Researcher: The target is a diguanylate cyclase from Sinorhizobium, possibly just one domain of it, and the starting design is a 68-residue minibinder.

Target: MARASSLIARLEKSDEPAYAMMIDIDHFKVINDTHGHAVGDHVLQVVARTIRANLRIDDLFGRLGGEEFAIVLARQSPEDARDVAEHFLRAIRSTAIDLAHGGRLSVTASIGIATSAQPEMGLTHLLSQADVALYGAKAAGRDRVGEPISSAKRGALLEKAANI

Starting design: MEFDPEDDEVFAAFREIAAFFARRLARDSDDALEITARQYESDGGRYVYFYVNNNGKSYRVEFYKKLR

Predicted starting complex, target first:
């Protein structure tokens, strides 16, 4: 059985970084509570379709339970993961969702991104970093991209923690 | 058994993502996750569905990889 870490290693054999994104639809419970479960399911379908339309070959996309999505980018591009994440946010924000009774709904999402600085640590580690970044984006007010703590910031935090 | 090597790597990646998500839902479950999968190709891509049963809750996780 092949491990998912072999996929990260294969992506890194061309010296290009790998990126992960965790995406969460903002206030999805409110959408369900206000408009019903059928509208909520439609929102999920529209958002998934919007993301799929913006993927490249070999990108991995997952629609996780509820309102969460994950993306692993296999990219050889000077464009950084933040620019790609901002593009997804704009595409989701600009996509109108038609209601059965007329009218339209717009939604936003929060995205956490992470890049593989240590490919041997595997896909689970990359996703965990993206998940932490997603939590940060939601805590900062949603409808935005969050990034993980930089290596320099992490080092400074570890020095402070080493006192006790 | 006869596998396309690319299929094995993609399946493993999706399974790892599904497992990561399942752990977030189950927090401290000691129970083994029961995961079955189905896959097919459509719309220029590959879909993989994982059916996860964890602690009496079951759900479906859908994955997609663009092929063309």
């Amino acid at each position: 059985m092949a491990r998912a870490s072999s996929l990260i290693a294969r992506l890194e054999k061309s010296d290009e970084p790998a990126y992960a994104m965790m995406i969460d639809i903002d206030h999805f419970k409110v959408i369900n509570d206000t408009h019903g479960h059928a509208v909520g399911d439609h929102v999920l379908q529209v958002v998934a379709r919007t993301i799929r339309a913006n993927l490249r070959i070999d990108d991995l996309f997952g629609r996780l339970g509820g309102e969460e999505f994950a993306i692993v980018l296999a990219r050889q591009s000077p464009e950084d993961a933040r620019d790609v994440a901002e593009h997804f946010l704009r595409a989701i924000r600009s996509t109108a969702i038609d209601l059965a009774h007329g009218g339209r709904l717009s939604v936003t999402a929060s995205i956490g991104i992470a890049t593989s600085a240590q490919p041997e640590m595997g896909l689970t580690h990359l996703l965990s970093q993206a998940d932490v970044a997603l939590y940060g984006a939601k805590a900062a007010g949603r409808d935005r991209v969050g990034e993980p703590i930089s290596s320099a910031k992490r080092g400074a935090l570890l020095e402070k923690a080493a006192n006790i | 058994m006869e596998f396309d090597p690319e299929d094995d790597e993609v399946f493993a990646a999706f399974r790892e993502i599904a497992a990561f998500f399942a752990r977030r839902l189950a927090r401290d479950s000691d129970d083994a996750l029961e995961i079955t999968a189905r896959q097919y190709e459509s719309d220029g891509g590959r879909y993989v569905y994982f059916y996860v049963n964890n602690n009496g809750k079951s759900y479906r996780v859908e994955f997609y990889k663009k092929l063309r």

What is the site like?

Modeller: It combines helices, strands and a loop, with exposed leucines bordered by charged residues. The binder lays its first helix across them and pairs its third strand with the target's backbone at F61 and R63. All structures and outcomes here are computed, not measured.

Researcher: Taking the best design so far as the baseline, where does the binder stand with F14I and F63Q?

Modeller: Behind, in the predictions, and with no reliable placement on the target. F14 rests on the target's L60, and F63 on its G62 and L64. Losing both rings probably strips away hydrophobic contact, though their effects can't be separated.

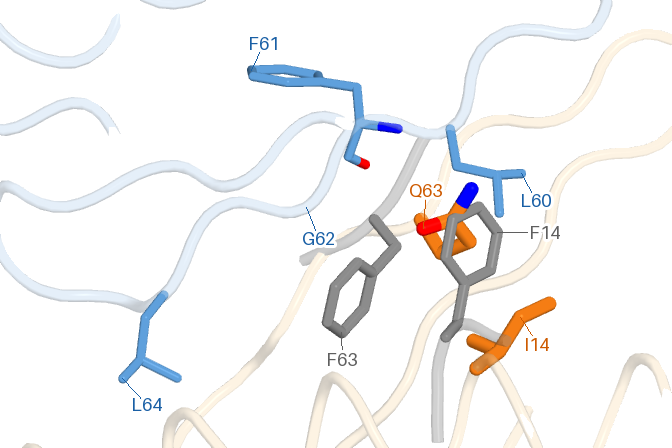
F14I and F63Q near the target's L60, G62 and L64, with old side chains gray, new ones orange and target residues blue. Throughout, dashed lines are the polar contacts of just the one model drawn; some don't hold up in repeat predictions, and the text doesn't count them.

Researcher: If V10T were the only difference, would binding stay the same?

Modeller: Yes, roughly, as modelled. Valine has no consistent contact, and the similarly sized threonine only grazes the target's L60. The baseline stays.

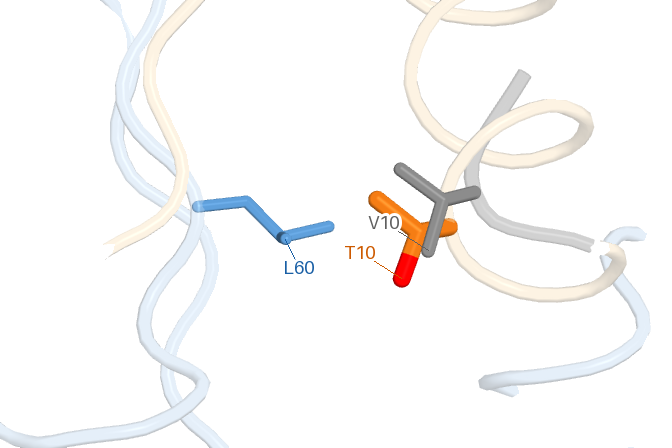
V10T beside the target's L60.

Researcher: Suppose someone swaps in E9P, E16T and Y47W. Is that an upgrade?

Modeller: Yes, a predicted upgrade, and the new baseline. P9 still touches the target's R10 but gives up the salt bridge, while T16 keeps its L123 and loses A4. W47 settles against the target's R52, which tyrosine only brushes. A broader ring suits arginine's flat end, but any of the changes could be responsible.

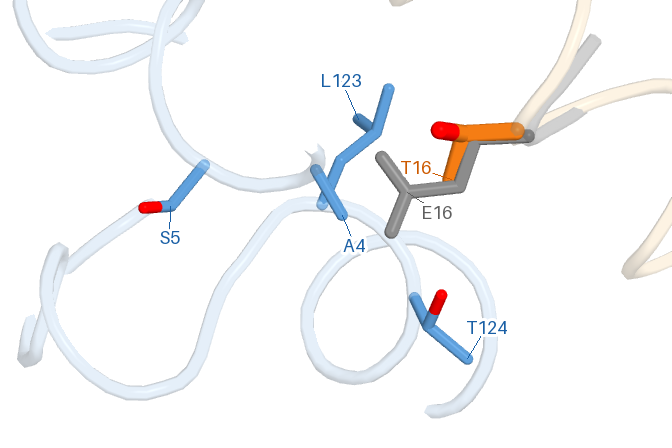
E16T near the target's A4 and L123.

Researcher: Do E6R, F14Y and R68K enhance binding?

Modeller: No, they sharply reduce predicted binding, leaving no dependable pose. E6 and R68 make little contact, so I suspect the hydroxyl added to F14, beside the target's nonpolar L60. That is only an inference.

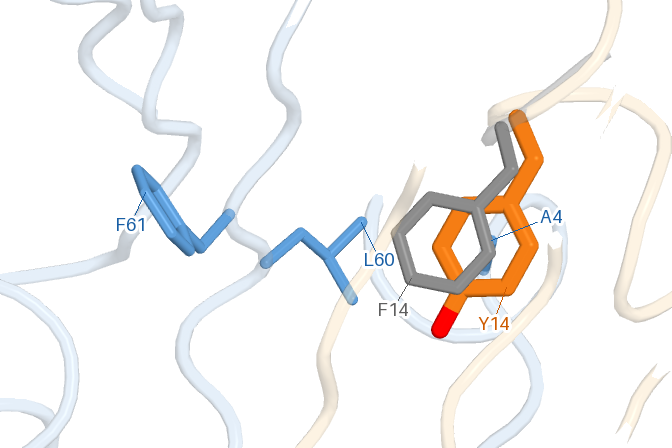
F14Y near the target's L60 and F61.

Researcher: Where does L25R stand?

Modeller: It is predicted to be ahead, and becomes the baseline. Leucine makes no lasting contact, whereas arginine just reaches the target's L64 and G65. Such light contact explains little, though a positive charge may suit the target's nearby E68.

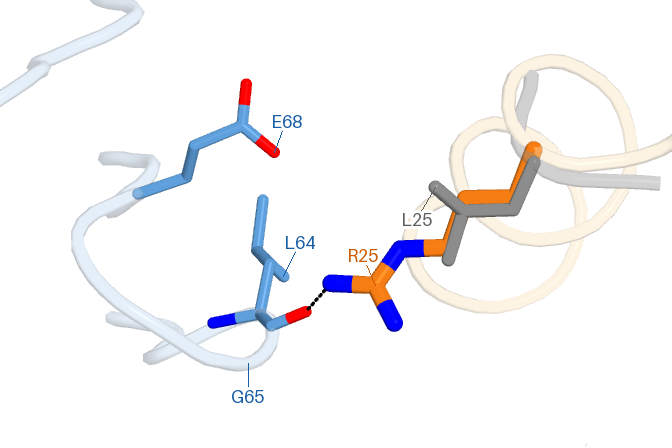
L25R with the target's L64, G65 and E68.

Researcher: Would binding be unchanged with R25A, K65A and L67E?

Modeller: No, it is expected to decrease. A25 loses touch with the target. K65 hydrogen-bonds to the target's I57 backbone and lies against L60, while alanine merely skims D59 and L60. Position 67 grazes the target's I57 either way, so the two shortened side chains are likelier causes.

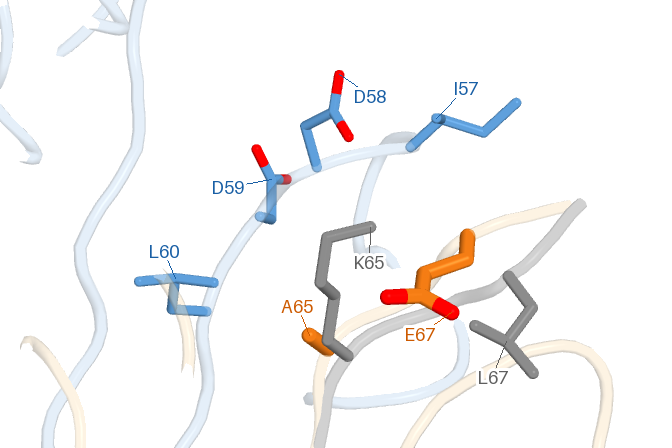
K65A and L67E by the target's I57, D58, D59 and L60.

Researcher: Would A13S, R24A and R25D be an upgrade?

Modeller: No, a large predicted downgrade, without a trustworthy pose. R24A removes salt bridges to the target's E68 and D131, and R25D brings negative charge toward that acidic patch. A13S puts a hydroxyl by the target's L7. Each could hurt.

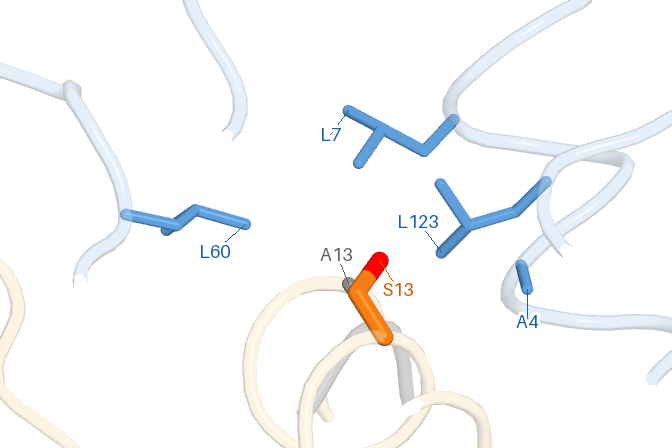
A13S among the target's L7, L60 and L123.

Researcher: Do I17R, R60S and F63G strengthen binding?

Modeller: No, predicted binding falls steeply, and the binder's position is uncertain. I17R puts a charge where isoleucine meets the target's L127, and F63G deletes the ring covering its G62 and L64. Both seem costlier than shortening the binder's peripheral R60.

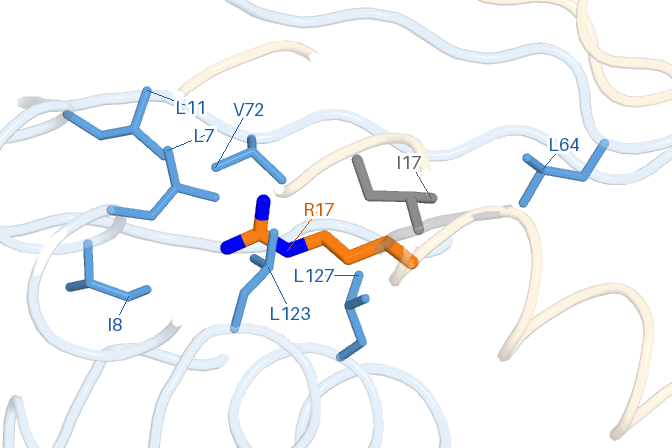
I17R, laid onto the earlier design's pose, among the target's L7, L11, L64, L123 and L127.

Researcher: How do V10L and T16L compare with the baseline?

Modeller: Far behind, by prediction. L10 sits more fully on the target's L60 than valine does, but L16 loses threonine's contact with the target's L123. The bulkier pair may seat the helix less well, though the contacts hardly explain so large a drop.

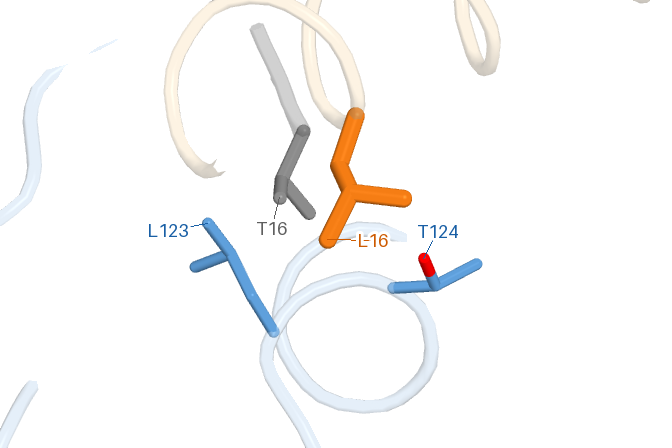
T16L near the target's L123 and T124.

Researcher: With only P9M, would binding hold steady?

Modeller: Yes, the prediction is about the same. Methionine keeps proline's contact with the target's R10 and adds L7, with no evident benefit. P9 stays.

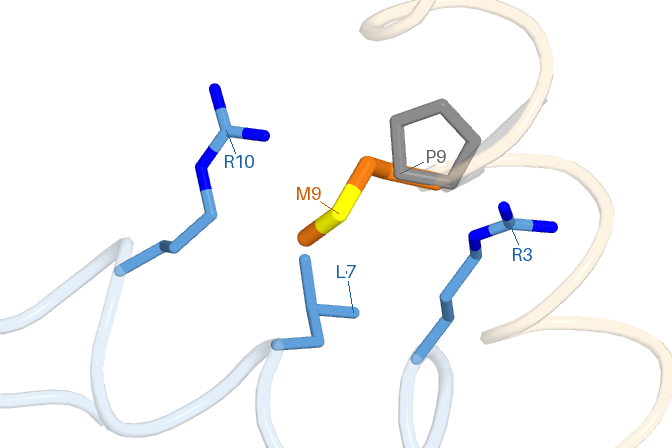
P9M with the target's L7 and R10.

Researcher: Is K66N an upgrade?

Modeller: No, more of a wash in the predictions. Both residues hydrogen-bond to the target's L55 backbone and rest on I57, so the charge seems dispensable. K66 stays.

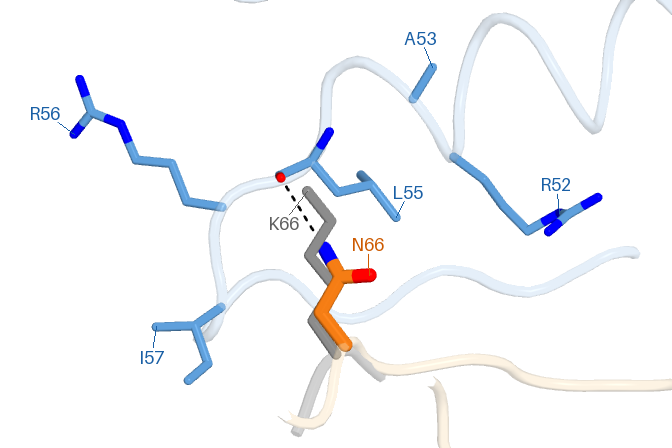
K66N by the target's L55, R56 and I57.

Researcher: Does Y64L enhance binding?

Modeller: No, it greatly reduces modelled binding, and no convincing pose remains. The binder's Y64 lies against the target's R52 and L55 while its backbone pairs with F61. Leucine could make the same backbone bond, so the tyrosine side chain probably helps anchor the strand.

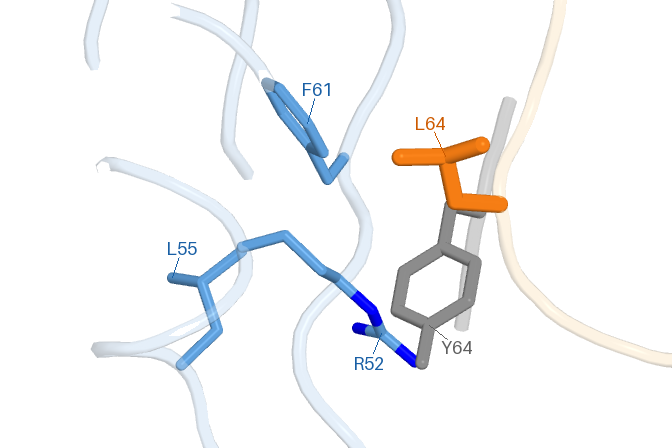
Y64L with the target's R52, L55 and F61.

Researcher: Where do A13V, V61F and R68S leave the design?

Modeller: Ahead, as computed, so all three carry forward. Alanine at 13 contacts the target's L7, while valine also reaches L60 and L123, plausibly filling a hydrophobic hollow. The binder's F61 keeps valine's contact with the target's L64, and position 68 still just brushes I57. The binder's R25 also gains a hydrogen bond to the target's G65 backbone. No single change can claim the gain.

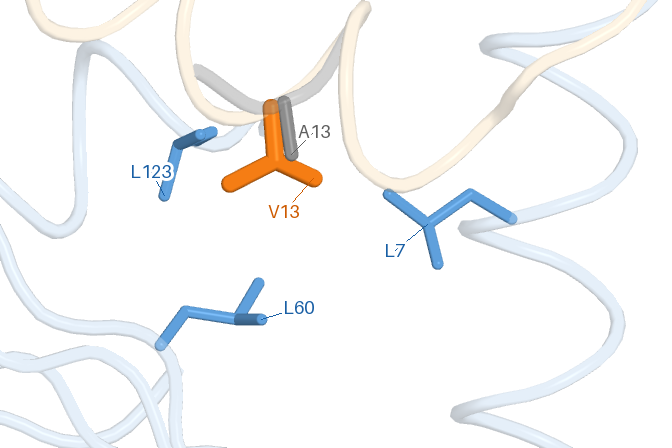
A13V among the target's L7, L60 and L123.

Researcher: Would R60K alone leave binding as it is?

Modeller: Yes, about the same is expected. Neither side chain holds a contact with the target, and the charge is preserved. The binder keeps R60.

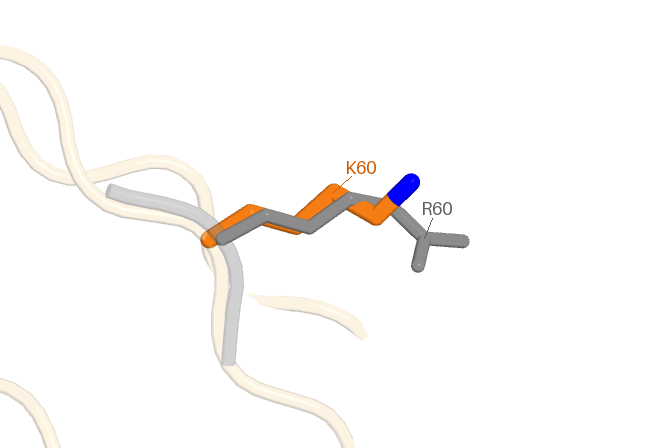
R60K, with no target residue close enough to be drawn.

Researcher: Suppose K65R goes in. Is that an upgrade?

Modeller: No, a predicted downgrade. Arginine stays on the target's L60 and forms a salt bridge with D58, but loses lysine's hydrogen bond to the I57 backbone. The binder's K66 also trades its bond to the target's L55 for one to D58. The original fit to this loop may be worth more than the added charge pair.

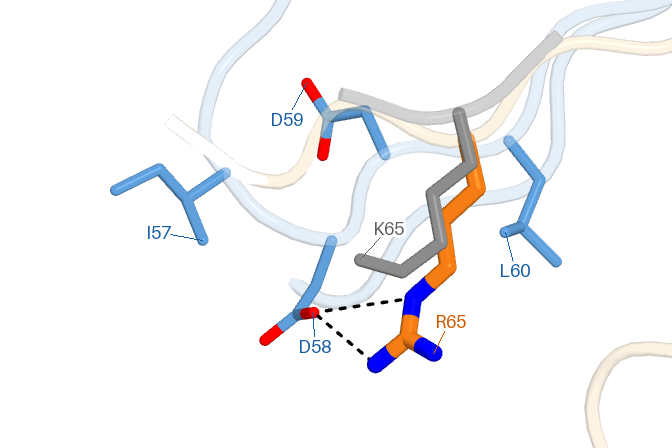
K65R by the target's I57, D58 and L60.

Researcher: Do V13M, F20I and R25F improve binding?

Modeller: No, predicted binding is much weaker. M13 reaches the target's I8 and L11 but leaves L123. I20 keeps the target's T124 and loses L127 and S128. F25 lies on the target's L64, giving up arginine's backbone hydrogen bonds to L64 and G65 and its salt bridge with E68. The new nonpolar contacts apparently don't repay those losses.

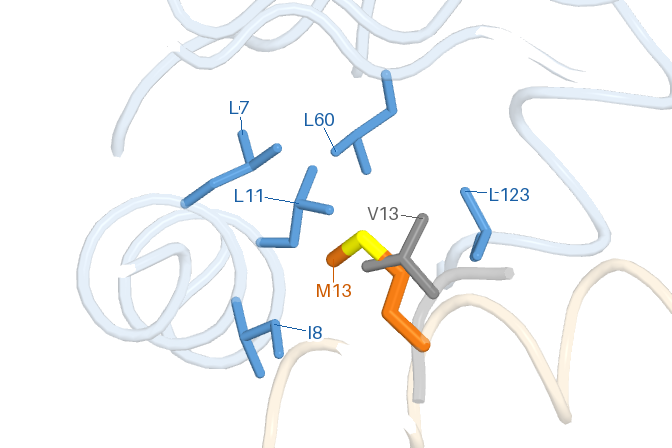
V13M among the target's L7, I8, L11, L60 and L123.

Researcher: Where does the design stand with F20Y and F21V?

Modeller: Ahead in the predictions, so both are kept. Y20 retains the ring's contacts with the target's T124, L127 and S128, and adds a hydrogen bond to D131. V21 keeps the target's L64 but loses M22. The new bond is a plausible explanation, though the smaller valine may contribute.

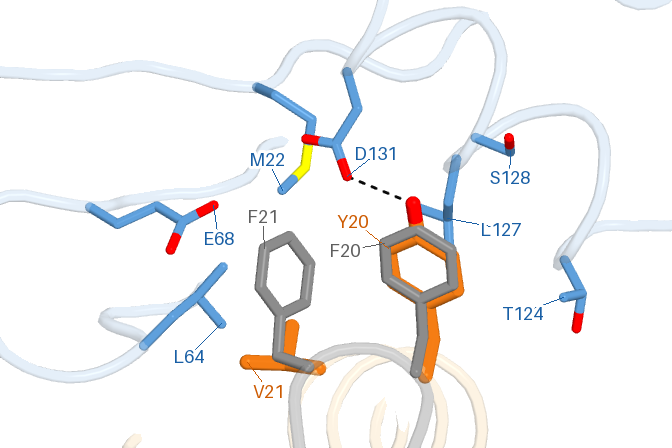
F20Y and F21V with the target's M22, L64, T124, L127, S128 and D131.

Researcher: Which design is best overall?

Modeller: That last one, predicted to bind far better than the start, with a confidently modelled interface. It carries E9P, A13V, E16T, F20Y, F21V, Y47W, L25R, V61F and R68S.

Final design: MEFDPEDDPVFAVFRTIAAYVARRRARDSDDALEITARQYESDGGRWVYFYVNNNGKSYRFEFYKKLS

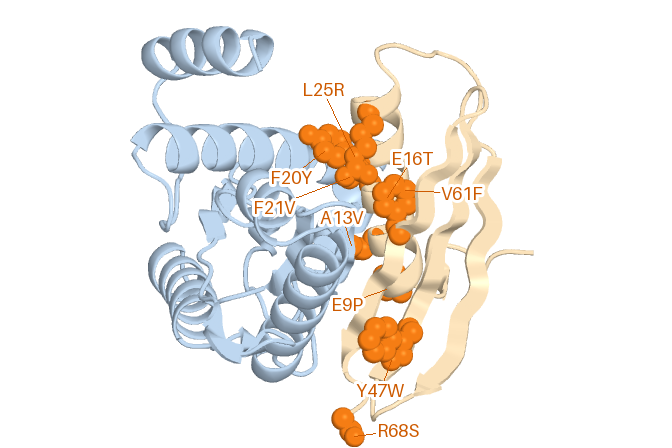
The final complex, with the target pale blue, the binder pale orange and side chains that differ from the start as orange spheres.

Researcher: What does this target want from a binder?

Modeller: The predictions favor a nonpolar helix face, with the binder's V13, F14 and I17 against the target's L7, L60, L123 and L127. At the acidic edge, they favor the binder's Y20, R24 and R25, which bond to the target's D131 and E68. Along the paired strand, they favor aromatic rings at binder positions 63 and 64, then lysine at 65 and a hydrogen-bond donor at 66 to hold the target's loop.

Binder positions 9 and 60 tolerate the single swaps tried. The clearest things to avoid are Y64L and K65R, each unfavorable alone. Evidence from combined changes also argues against polar groups at 13, 14 and 17, removing the arginines at 24 and 25, and pairing leucines at 10 and 16.